Interviewer: The target is a PAS domain-containing protein from Rhodospirillales: MSTPFRRITDDSFLTLCSAKVRRAYDYWNAKRGTRLMPSRADIDPSEIRDLLPGIILIDVAQDPLRLTYRLVGTDEVEARGYDPTGKDVREHVFAVTPEEGFRTYRTVVEMRRPIYDQEEVLAPNPRLSEVGSLAMPLSSDGETVNMLFAFVDYRRNR

The starting minibinder, our first template, is: MTREELKEEIEKDMRDFYDEAIAEIENPSDEIIEEIIMSALQYAKFKYFKEHEENPGDFSEDEISEIINEAYEEFAEEVRRER

Here is the predicted structure of the unmutated complex.
């Protein structure tokens, strides 16, 4: 039985999430320091090596809002059965309900804070189940979100 | 930096990533080994696209992607052969 979808827009997700999701959050939170959001430059992949298969980077253009997959982790590619890198997120977002997935990213851009989607659902590739995802904003100027740094937590069903 | 020099640098980064990750795992399964190989590819993409964004240098983004894929193929073949 799949866990129903729930979007959590405050830090209470930290009482529910996996150790890897918490580590992704703690990393983002440490990198921002006293700022509202860290920059893309603050994120060093050598510091999060075990998280990389679940990482998604999304380029954010604003006015109008346009989201483009920049880098998609191998777990996400395996779950989808294709690599959406370079594609428009609105047309390619993968979630139990695609509208909710895109809405989460838009909400991160608007609220400029991490948002956790709680769900447990079998992926199109049934060897994987999504057990949650965390989307976090990045900003080069400290005010406007210009990239999303997301971690999707997958469980292998084999 | 020449195209070949960059390719060799990327291969070294993938190998270093793999060696560090595998050292932490006792008796890794074939599936775990393949996951680490693919993670090395993701690491290289993240690192070199970030470096390109910060300092584009002599190569386009498409050229960086091509070089990464070439480095990956040689790296992955070498690791698989060692099994």
């Amino acid at each position: 039985m799949s866990t129903p979808f729930r979007r959590i827009t405050d830090d209470s997700f930290l009482t529910l999430c996996s150790a890897k999701v918490r580590r992704a959050y703690d990393y983002w939170n440490a990198k921002r320091g006293t700022r509202l959001m860290p920059s893309r430059a603050d994120i060093d992949p050598s510091e999060i090596r075990d998280l990389l298969p679940g990482i998604i980077l999304i380029d954010v253009a604003q006015d109008p809002l346009r989201l483009t997959y920049r880098l998609v982790g191998t777990d996400e590619v395996e779950a989808r059965g294709y690599d959406p890198t370079g594609k428009d997120v609105r047309e390619h977002v993968f979630a139990v309900t695609p509208e909710e997935g895109f809405r989460t990213y838009r909400t991160v851009v608007e609220m400029r804070r991490p948002i956790y989607d709680q769900e447990e659902v079998l992926a199109p590739n049934p060897r994987l189940s999504e057990v949650g995802s965390l989307a976090m904003p990045l900003s080069s100027d400290g005010e406007t979100v210009n990239m999303l740094f997301a971690f999707v937590d997958y469980r292998r069903n084999r | 930096m020449t195209r070949e020099e960059l390719k060799e640098e990327i291969e070294k980064d993938m190998r270093d990533f793999y060696d560090e990750a595998i050292a932490e795992i006792e008796n890794p399964s074939d599936e775990i080994i393949e996951e680490i190989i693919m993670s090395a590819l993701q690491y290289a993409k993240f690192k070199y696209f970030k470096e390109h964004e910060e300092n584009p240098g002599d190569f386009s983004e498409d050229e960086i992607s091509e070089i990464i894929n070439e480095a990956y193929e040689e790296f992955a073949e070498e690791v698989r052969r060692e099994r």

Designer: All structures and binding outcomes here are computed predictions, not measurements.

Interviewer: The first variant puts arginine in place of the binder's Lys45, which grazes target Leu71 and Asp83, and leucine in place of Glu53, which forms salt bridges with target Arg40 and Arg70. What happens?

Designer: The pair is predicted to impair binding, and the variant cannot be placed reliably on the target. Leucine cannot form those salt bridges, a plausible cost, but neither substitution is tested alone.

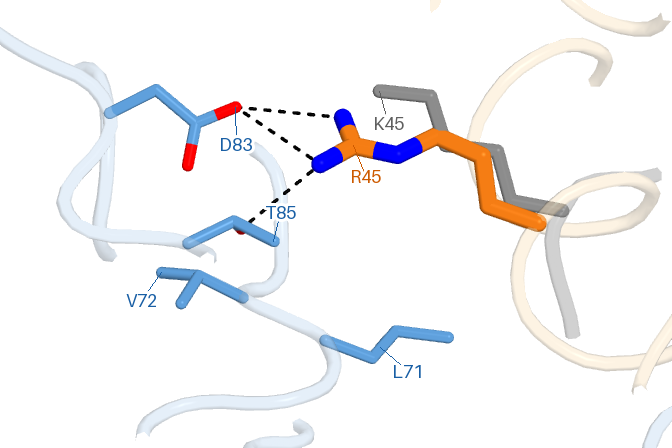
Arginine in place of Lys45 near target Leu71 and Asp83, with the old side chain gray, the new one orange and target residues blue. Dashes in these pictures mark polar contacts in a single prediction; the text counts only contacts that most of the models share.

Interviewer: What about arginine in place of Glu35, which pairs with target Arg156, and phenylalanine in place of Gln42, which rests against target Gly73?

Designer: This is a far better predicted binder and becomes the template. Phe42 reaches target Leu52, Ile55, Leu71, Val72 and Gly73, while Arg35 lies against target Arg156 despite their like charges. Binder Phe49 gains contact with target Leu71, and binder Met38 leaves target Thr74. Burying more nonpolar surface may help, but the credit belongs to the pair.

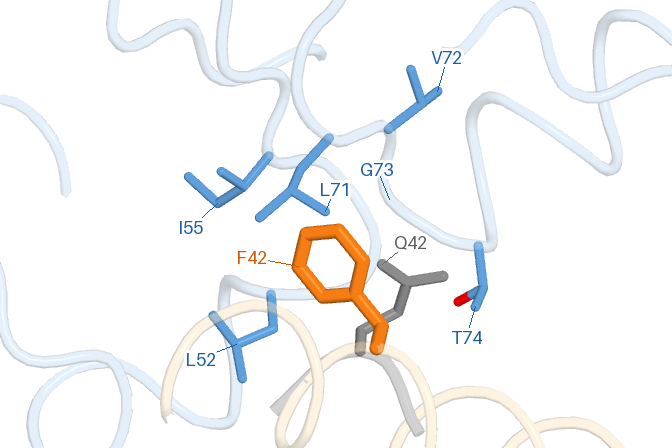
Phenylalanine in place of Gln42, with target Leu52, Ile55 and Leu71 through Thr74.

Interviewer: Binder Phe17, in the first helix, lies against target Arg49. How does glutamine fare in its place?

Designer: It is inferior by the score. Glutamine keeps the contact and adds a hydrogen bond to that arginine. A flat ring probably suits the arginine's side chain better, and an exposed hydrogen bond must compete with water.

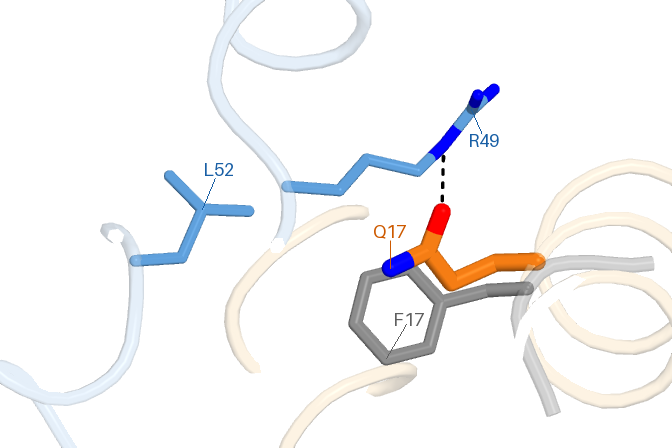
Glutamine in place of Phe17, with target Arg49 and Leu52.

Interviewer: Next come glutamine in place of Glu20 and arginine in place of Glu61. These glutamates form salt bridges with target Arg49 and Arg70, respectively.

Designer: The variant is expected to be a weaker binder. Gln20 still touches target Arg49 and hydrogen-bonds to it, but Arg61 brings positive charge near target Arg70, and binder Phe49 loses target Leu71. Giving up both charge pairs is the likely cost.

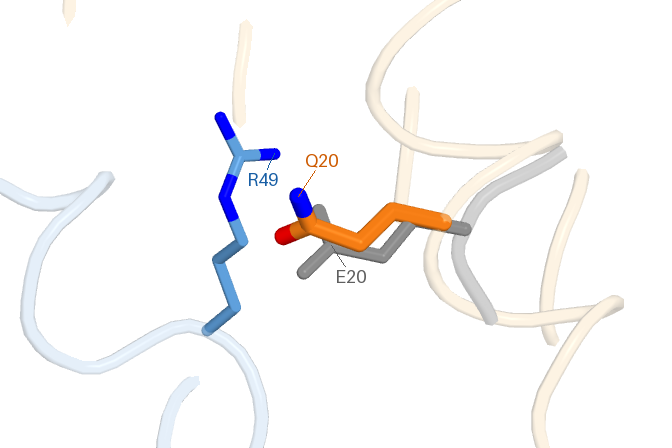
Glutamine in place of Glu20, beside target Arg49.

Interviewer: Suppose phenylalanine goes in place of Glu20, the partner of target Arg49, with arginine in place of Glu54, which only brushes target Ala41?

Designer: That gives a poorer predicted binder. Phe20 contacts target Arg49 without a salt bridge, and Arg54 finds no lasting partner. Binder Phe46 gains a backbone hydrogen bond with target Arg40, but binder Glu53 loses its bridge to that residue, and binder Lys50 loses packing against target Ala41 and Ile43. Removing acids may be unhelpful on such an arginine-rich surface.

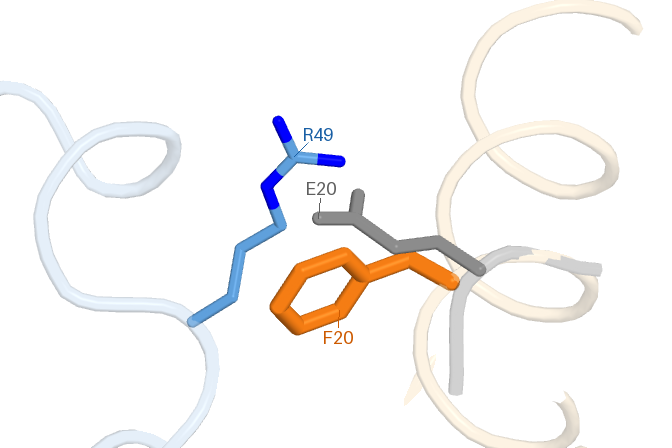
Phenylalanine in place of Glu20, beside target Arg49.

Interviewer: And aspartate in place of Arg35, which leans on target Arg156, together with glutamine in place of Phe49, which touches target Leu71?

Designer: Together they are predicted to impair binding greatly. Asp35 makes no stable contact, although its charge looks suited to that arginine. Gln49 only skims target Arg40, Arg70 and Leu71, and binder Glu20 loses packing against target Arg49. Lost packing may explain the drop, though I cannot divide the blame.

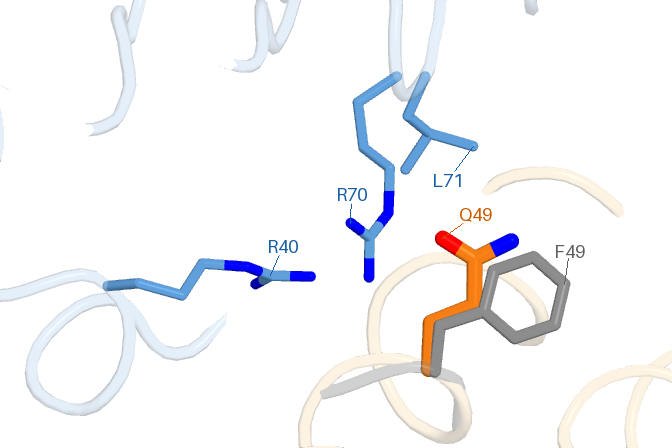
Glutamine in place of Phe49, with target Arg40, Arg70 and Leu71.

Interviewer: What does a larger ring do against target Arg49, with tryptophan in place of the binder's Phe17?

Designer: It is inferior to the template by the score. Trp17 still lies against the arginine and adds a backbone hydrogen bond with it, so the contacts do not explain the decline. The bulkier ring may simply fit less comfortably.

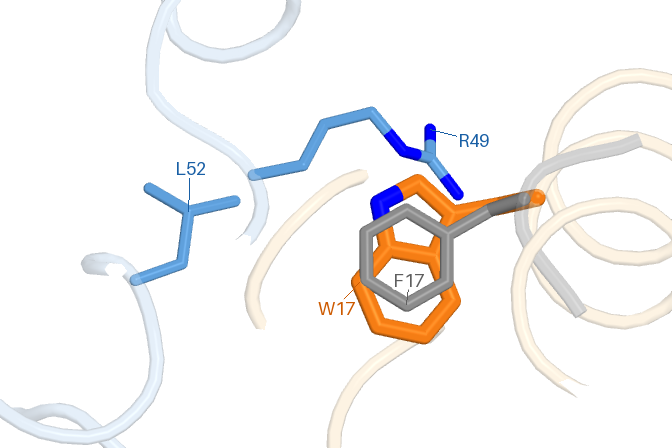
Tryptophan in place of Phe17, with target Arg49 and Leu52.

Interviewer: How about valine in place of Phe49, the binder residue resting on target Leu71?

Designer: We expect a weaker binder. Val49 makes only glancing contact with target Arg70, and binder Lys50 loses target Ile43. Valine's short, branched side chain may cover too little surface, and it is generally less favorable in a helix.

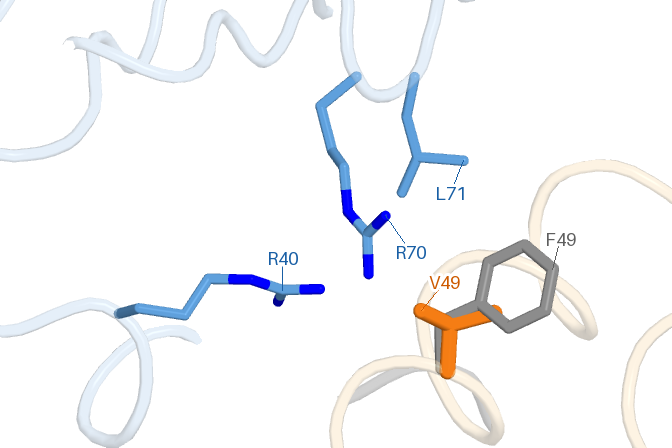
Valine in place of Phe49, with target Arg40, Arg70 and Leu71.

Interviewer: Binder Phe46 sits among target Ile43, Pro45, Leu52, Leu57 and Leu71. What follows from aspartate in its place?

Designer: The result is a far poorer predicted binder. No dependable bound arrangement emerges, so I cannot describe new contacts. Presumably this hydrophobic pocket is a poor home for a small charged group, which would have to shed water while leaving much of the space empty.

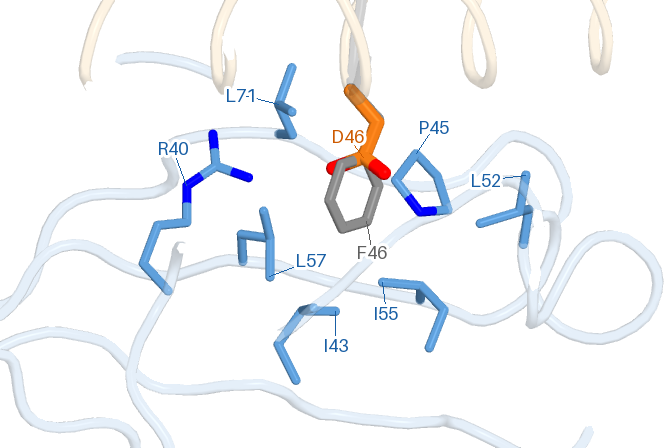
Aspartate in place of Phe46, with the variant laid onto the template's pose near target Ile43, Pro45, Leu52, Leu57 and Leu71.

Interviewer: Now take isoleucine in place of Phe42 and phenylalanine in place of Tyr43. Phe42 covers target Leu52, Ile55 and Leu71 through Gly73, while Tyr43 meets target Pro45, Ser46 and Leu52.

Designer: This combination is predicted to impair binding. Phe43 keeps the tyrosine's partners, while Ile42 touches only target Gly73 and Thr74. Binder Arg35 trades target Arg156 for a salt bridge with target Asp75, and binder Met38 regains target Thr74. Binder Glu31 loses its bridge to target Arg127, and binder Phe49 leaves target Leu71. The second helix seems to shift, and either substitution could be responsible.

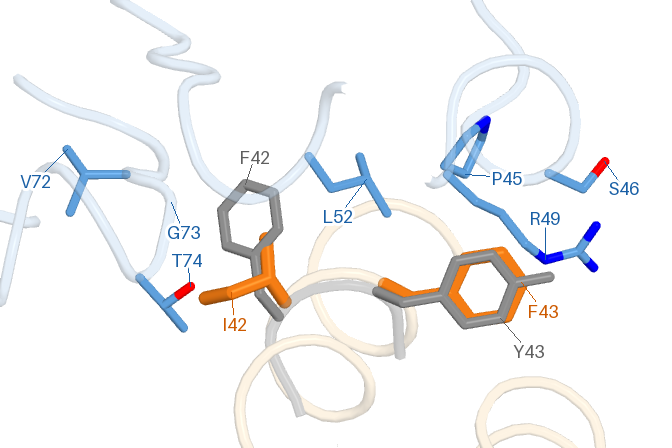
Isoleucine in place of Phe42 and phenylalanine in place of Tyr43, with target Pro45, Ser46, Leu52, Gly73 and Thr74.

Interviewer: Binder Lys50 touches target Arg40, Ala41 and Ile43, hydrogen-bonding to the alanine's backbone, and binder Glu61 pairs with target Arg70. What about glutamate in place of Lys50 and glutamine in place of Glu61?

Designer: That variant is far inferior by the score. Glu50 has no settled contact, and Gln61 hardly reaches target Arg70. Binder Glu53 loses both its salt bridges, although binder Phe46 gains a backbone hydrogen bond with target Arg40. The pair appears to unravel a connected polar network.

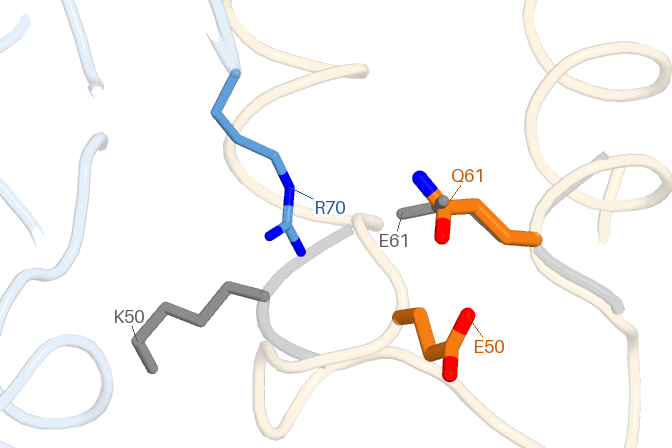
Glutamate in place of Lys50 and glutamine in place of Glu61, with the old binder laid onto the new pose near target Arg70.

Interviewer: Binder Ser39 only brushes target Pro53 and Thr74. How does aspartate do in its place?

Designer: It is predicted to improve binding, and this variant becomes the template, keeping Arg35 and Phe42. Asp39 hydrogen-bonds to target Thr74. Its longer side chain probably reaches a partner that serine could not engage well.

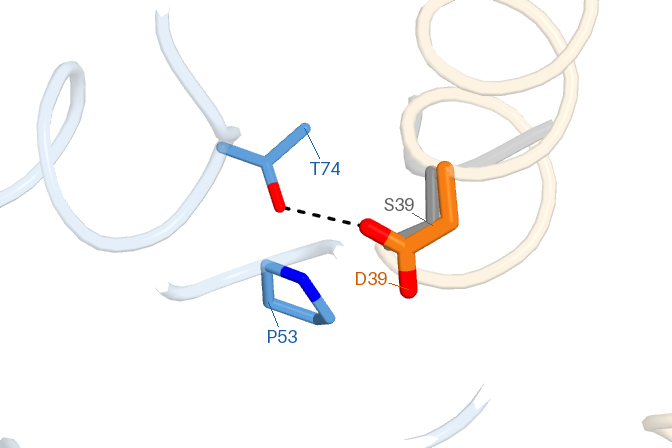
Aspartate in place of Ser39, with target Pro53 and Thr74.

Interviewer: On that template, what about valine in place of Phe42, whose ring spans target Leu52, Ile55 and Leu71 through Gly73?

Designer: Predicted binding is about the same, and the template keeps phenylalanine. Val42 touches only target Gly73, and binder Phe49 loses target Leu71. The contacts do not explain this tolerance, which cautions against crediting the earlier large gain to the ring alone.

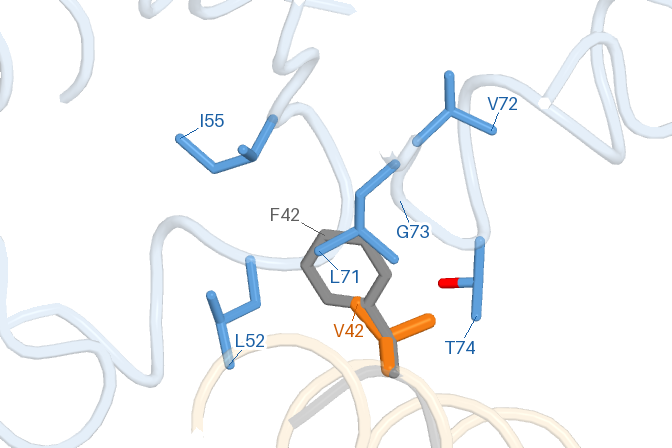
Valine in place of Phe42, with target Leu52, Ile55 and Leu71 through Thr74.

Interviewer: Binder Ala21 has no consistent contact with the target. What happens with glutamate in its place?

Designer: The variant is expected to be a weaker binder, even though Glu21 forms a salt bridge with target Arg49. Binder Lys50 also exchanges target Arg40 for Asp44. Binder Glu20 already pairs with target Arg49, so a neighboring acid may add more repulsion than attraction.

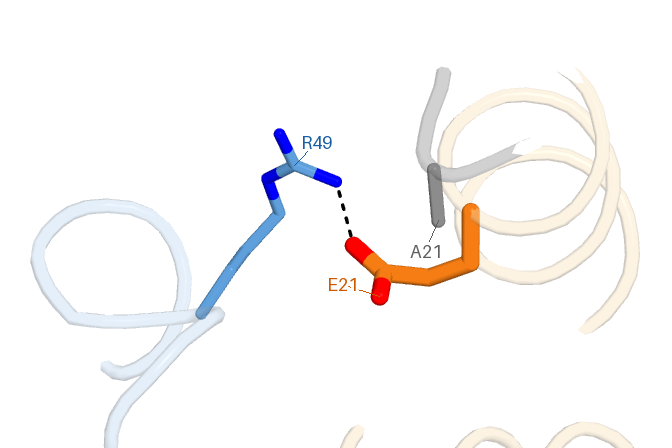
Glutamate in place of Ala21, beside target Arg49.

Interviewer: Consider leucine in place of Phe49, which now contacts target Arg70 and Leu71, plus phenylalanine in place of Tyr72, a third-helix residue with no regular target partner.

Designer: The variant is roughly level by the score, so neither substitution is kept. Leu49 just grazes target Arg40 and Arg70, Phe72 stays unengaged, and binder Lys50 loses its hydrogen bond to target Ala41. Leucine may offer bulk and helix compatibility that valine lacks at binder position 49, though the second substitution clouds the comparison.

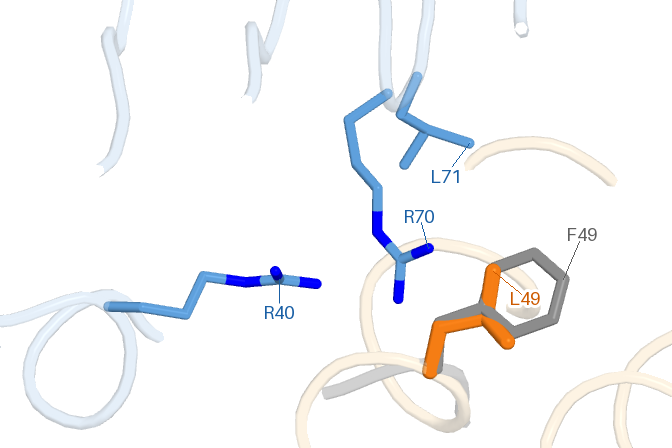
Leucine in place of Phe49, with target Arg40, Arg70 and Leu71.

Interviewer: And isoleucine in place of Phe46, which in this template touches target Arg40, Ile43, Pro45, Leu52, Leu57 and Leu71?

Designer: It makes a poorer predicted binder. Ile46 retains only target Pro45 and Leu71. Being hydrophobic is apparently not enough here, as the pocket seems to need the breadth of the ring.

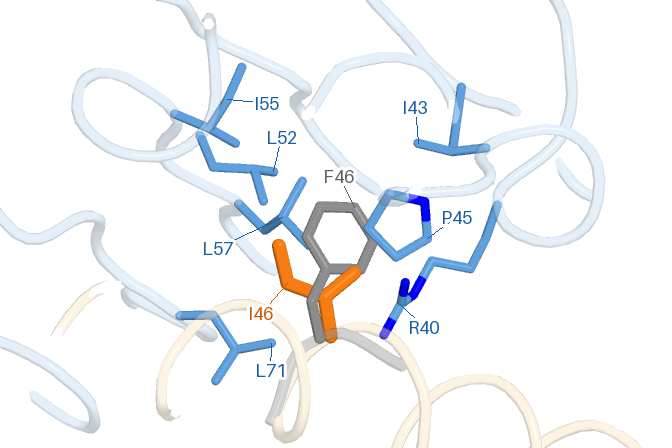
Isoleucine in place of Phe46, with target Arg40, Ile43, Pro45, Leu52, Leu57 and Leu71.

Interviewer: What about aspartate in place of Glu20, which lies along target Arg49 and pairs with its charge, plus glutamate in place of the unengaged Ala21?

Designer: These are predicted to impair binding. Asp20 keeps the salt bridge but loses the packing, and Glu21 scarcely meets the arginine. Binder Lys50 gains target Asp44 while losing packing against target Arg40 and Ala41. The shorter acid may contribute, but Glu21 is unfavorable even alone.

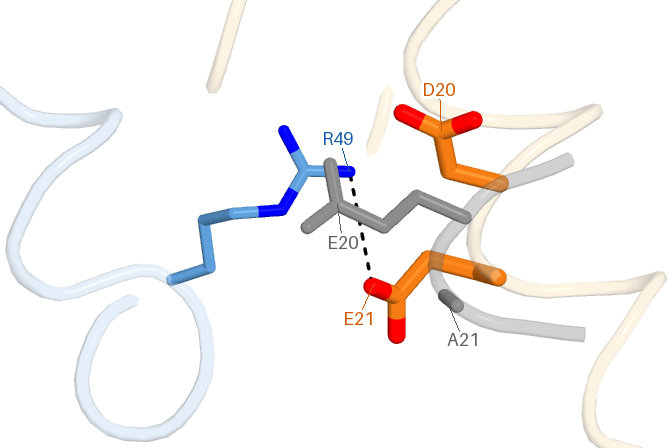
Aspartate in place of Glu20 and glutamate in place of Ala21, beside target Arg49.

Interviewer: Which design comes out best overall?

Designer: The one with arginine in place of Glu35, aspartate in place of Ser39 and phenylalanine in place of Gln42. It is a far better predicted binder than the start, with a confidently modelled interface: MTREELKEEIEKDMRDFYDEAIAEIENPSDEIIERIIMDALFYAKFKYFKEHEENPGDFSEDEISEIINEAYEEFAEEVRRER

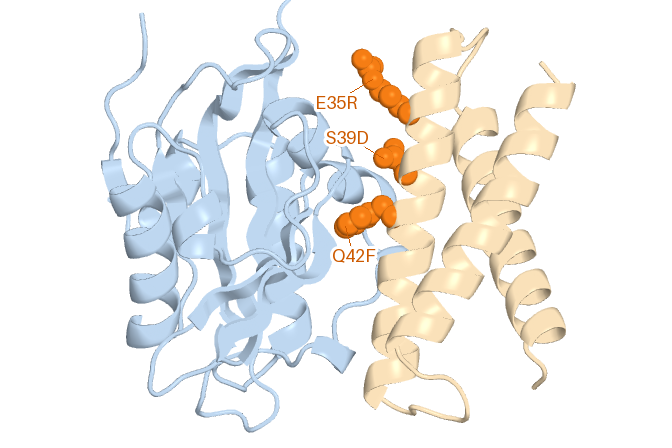
The final complex, with the target pale blue, the binder pale orange and the side chains that differ from the start as orange spheres.

Interviewer: So what does this target want from a binder?

Designer: The predictions favor a second helix with a nonpolar center and polar flanks. The clearest preference is for binder Phe46 in the hydrophobic pocket, where a smaller side chain does worse and an acid far worse. Binder Phe42, Tyr43 and Phe49 surround it, though position 42 tolerates valine and 49 appears to accept leucine. Binder Asp39 helps on its own, apparently by bonding to target Thr74, whereas Arg35 is supported only by paired substitutions.

Around that center, the predictions favor keeping binder Lys50 by target Ala41, binder Phe17 and Glu20 against target Arg49, and the binder's acids at 53 and 61 facing the patch formed by target Arg40 and Arg70. They discourage stripping those acids, adding another at 21, or putting valine at 49. They also warn that an extra hydrogen bond or salt bridge does not by itself make a better design.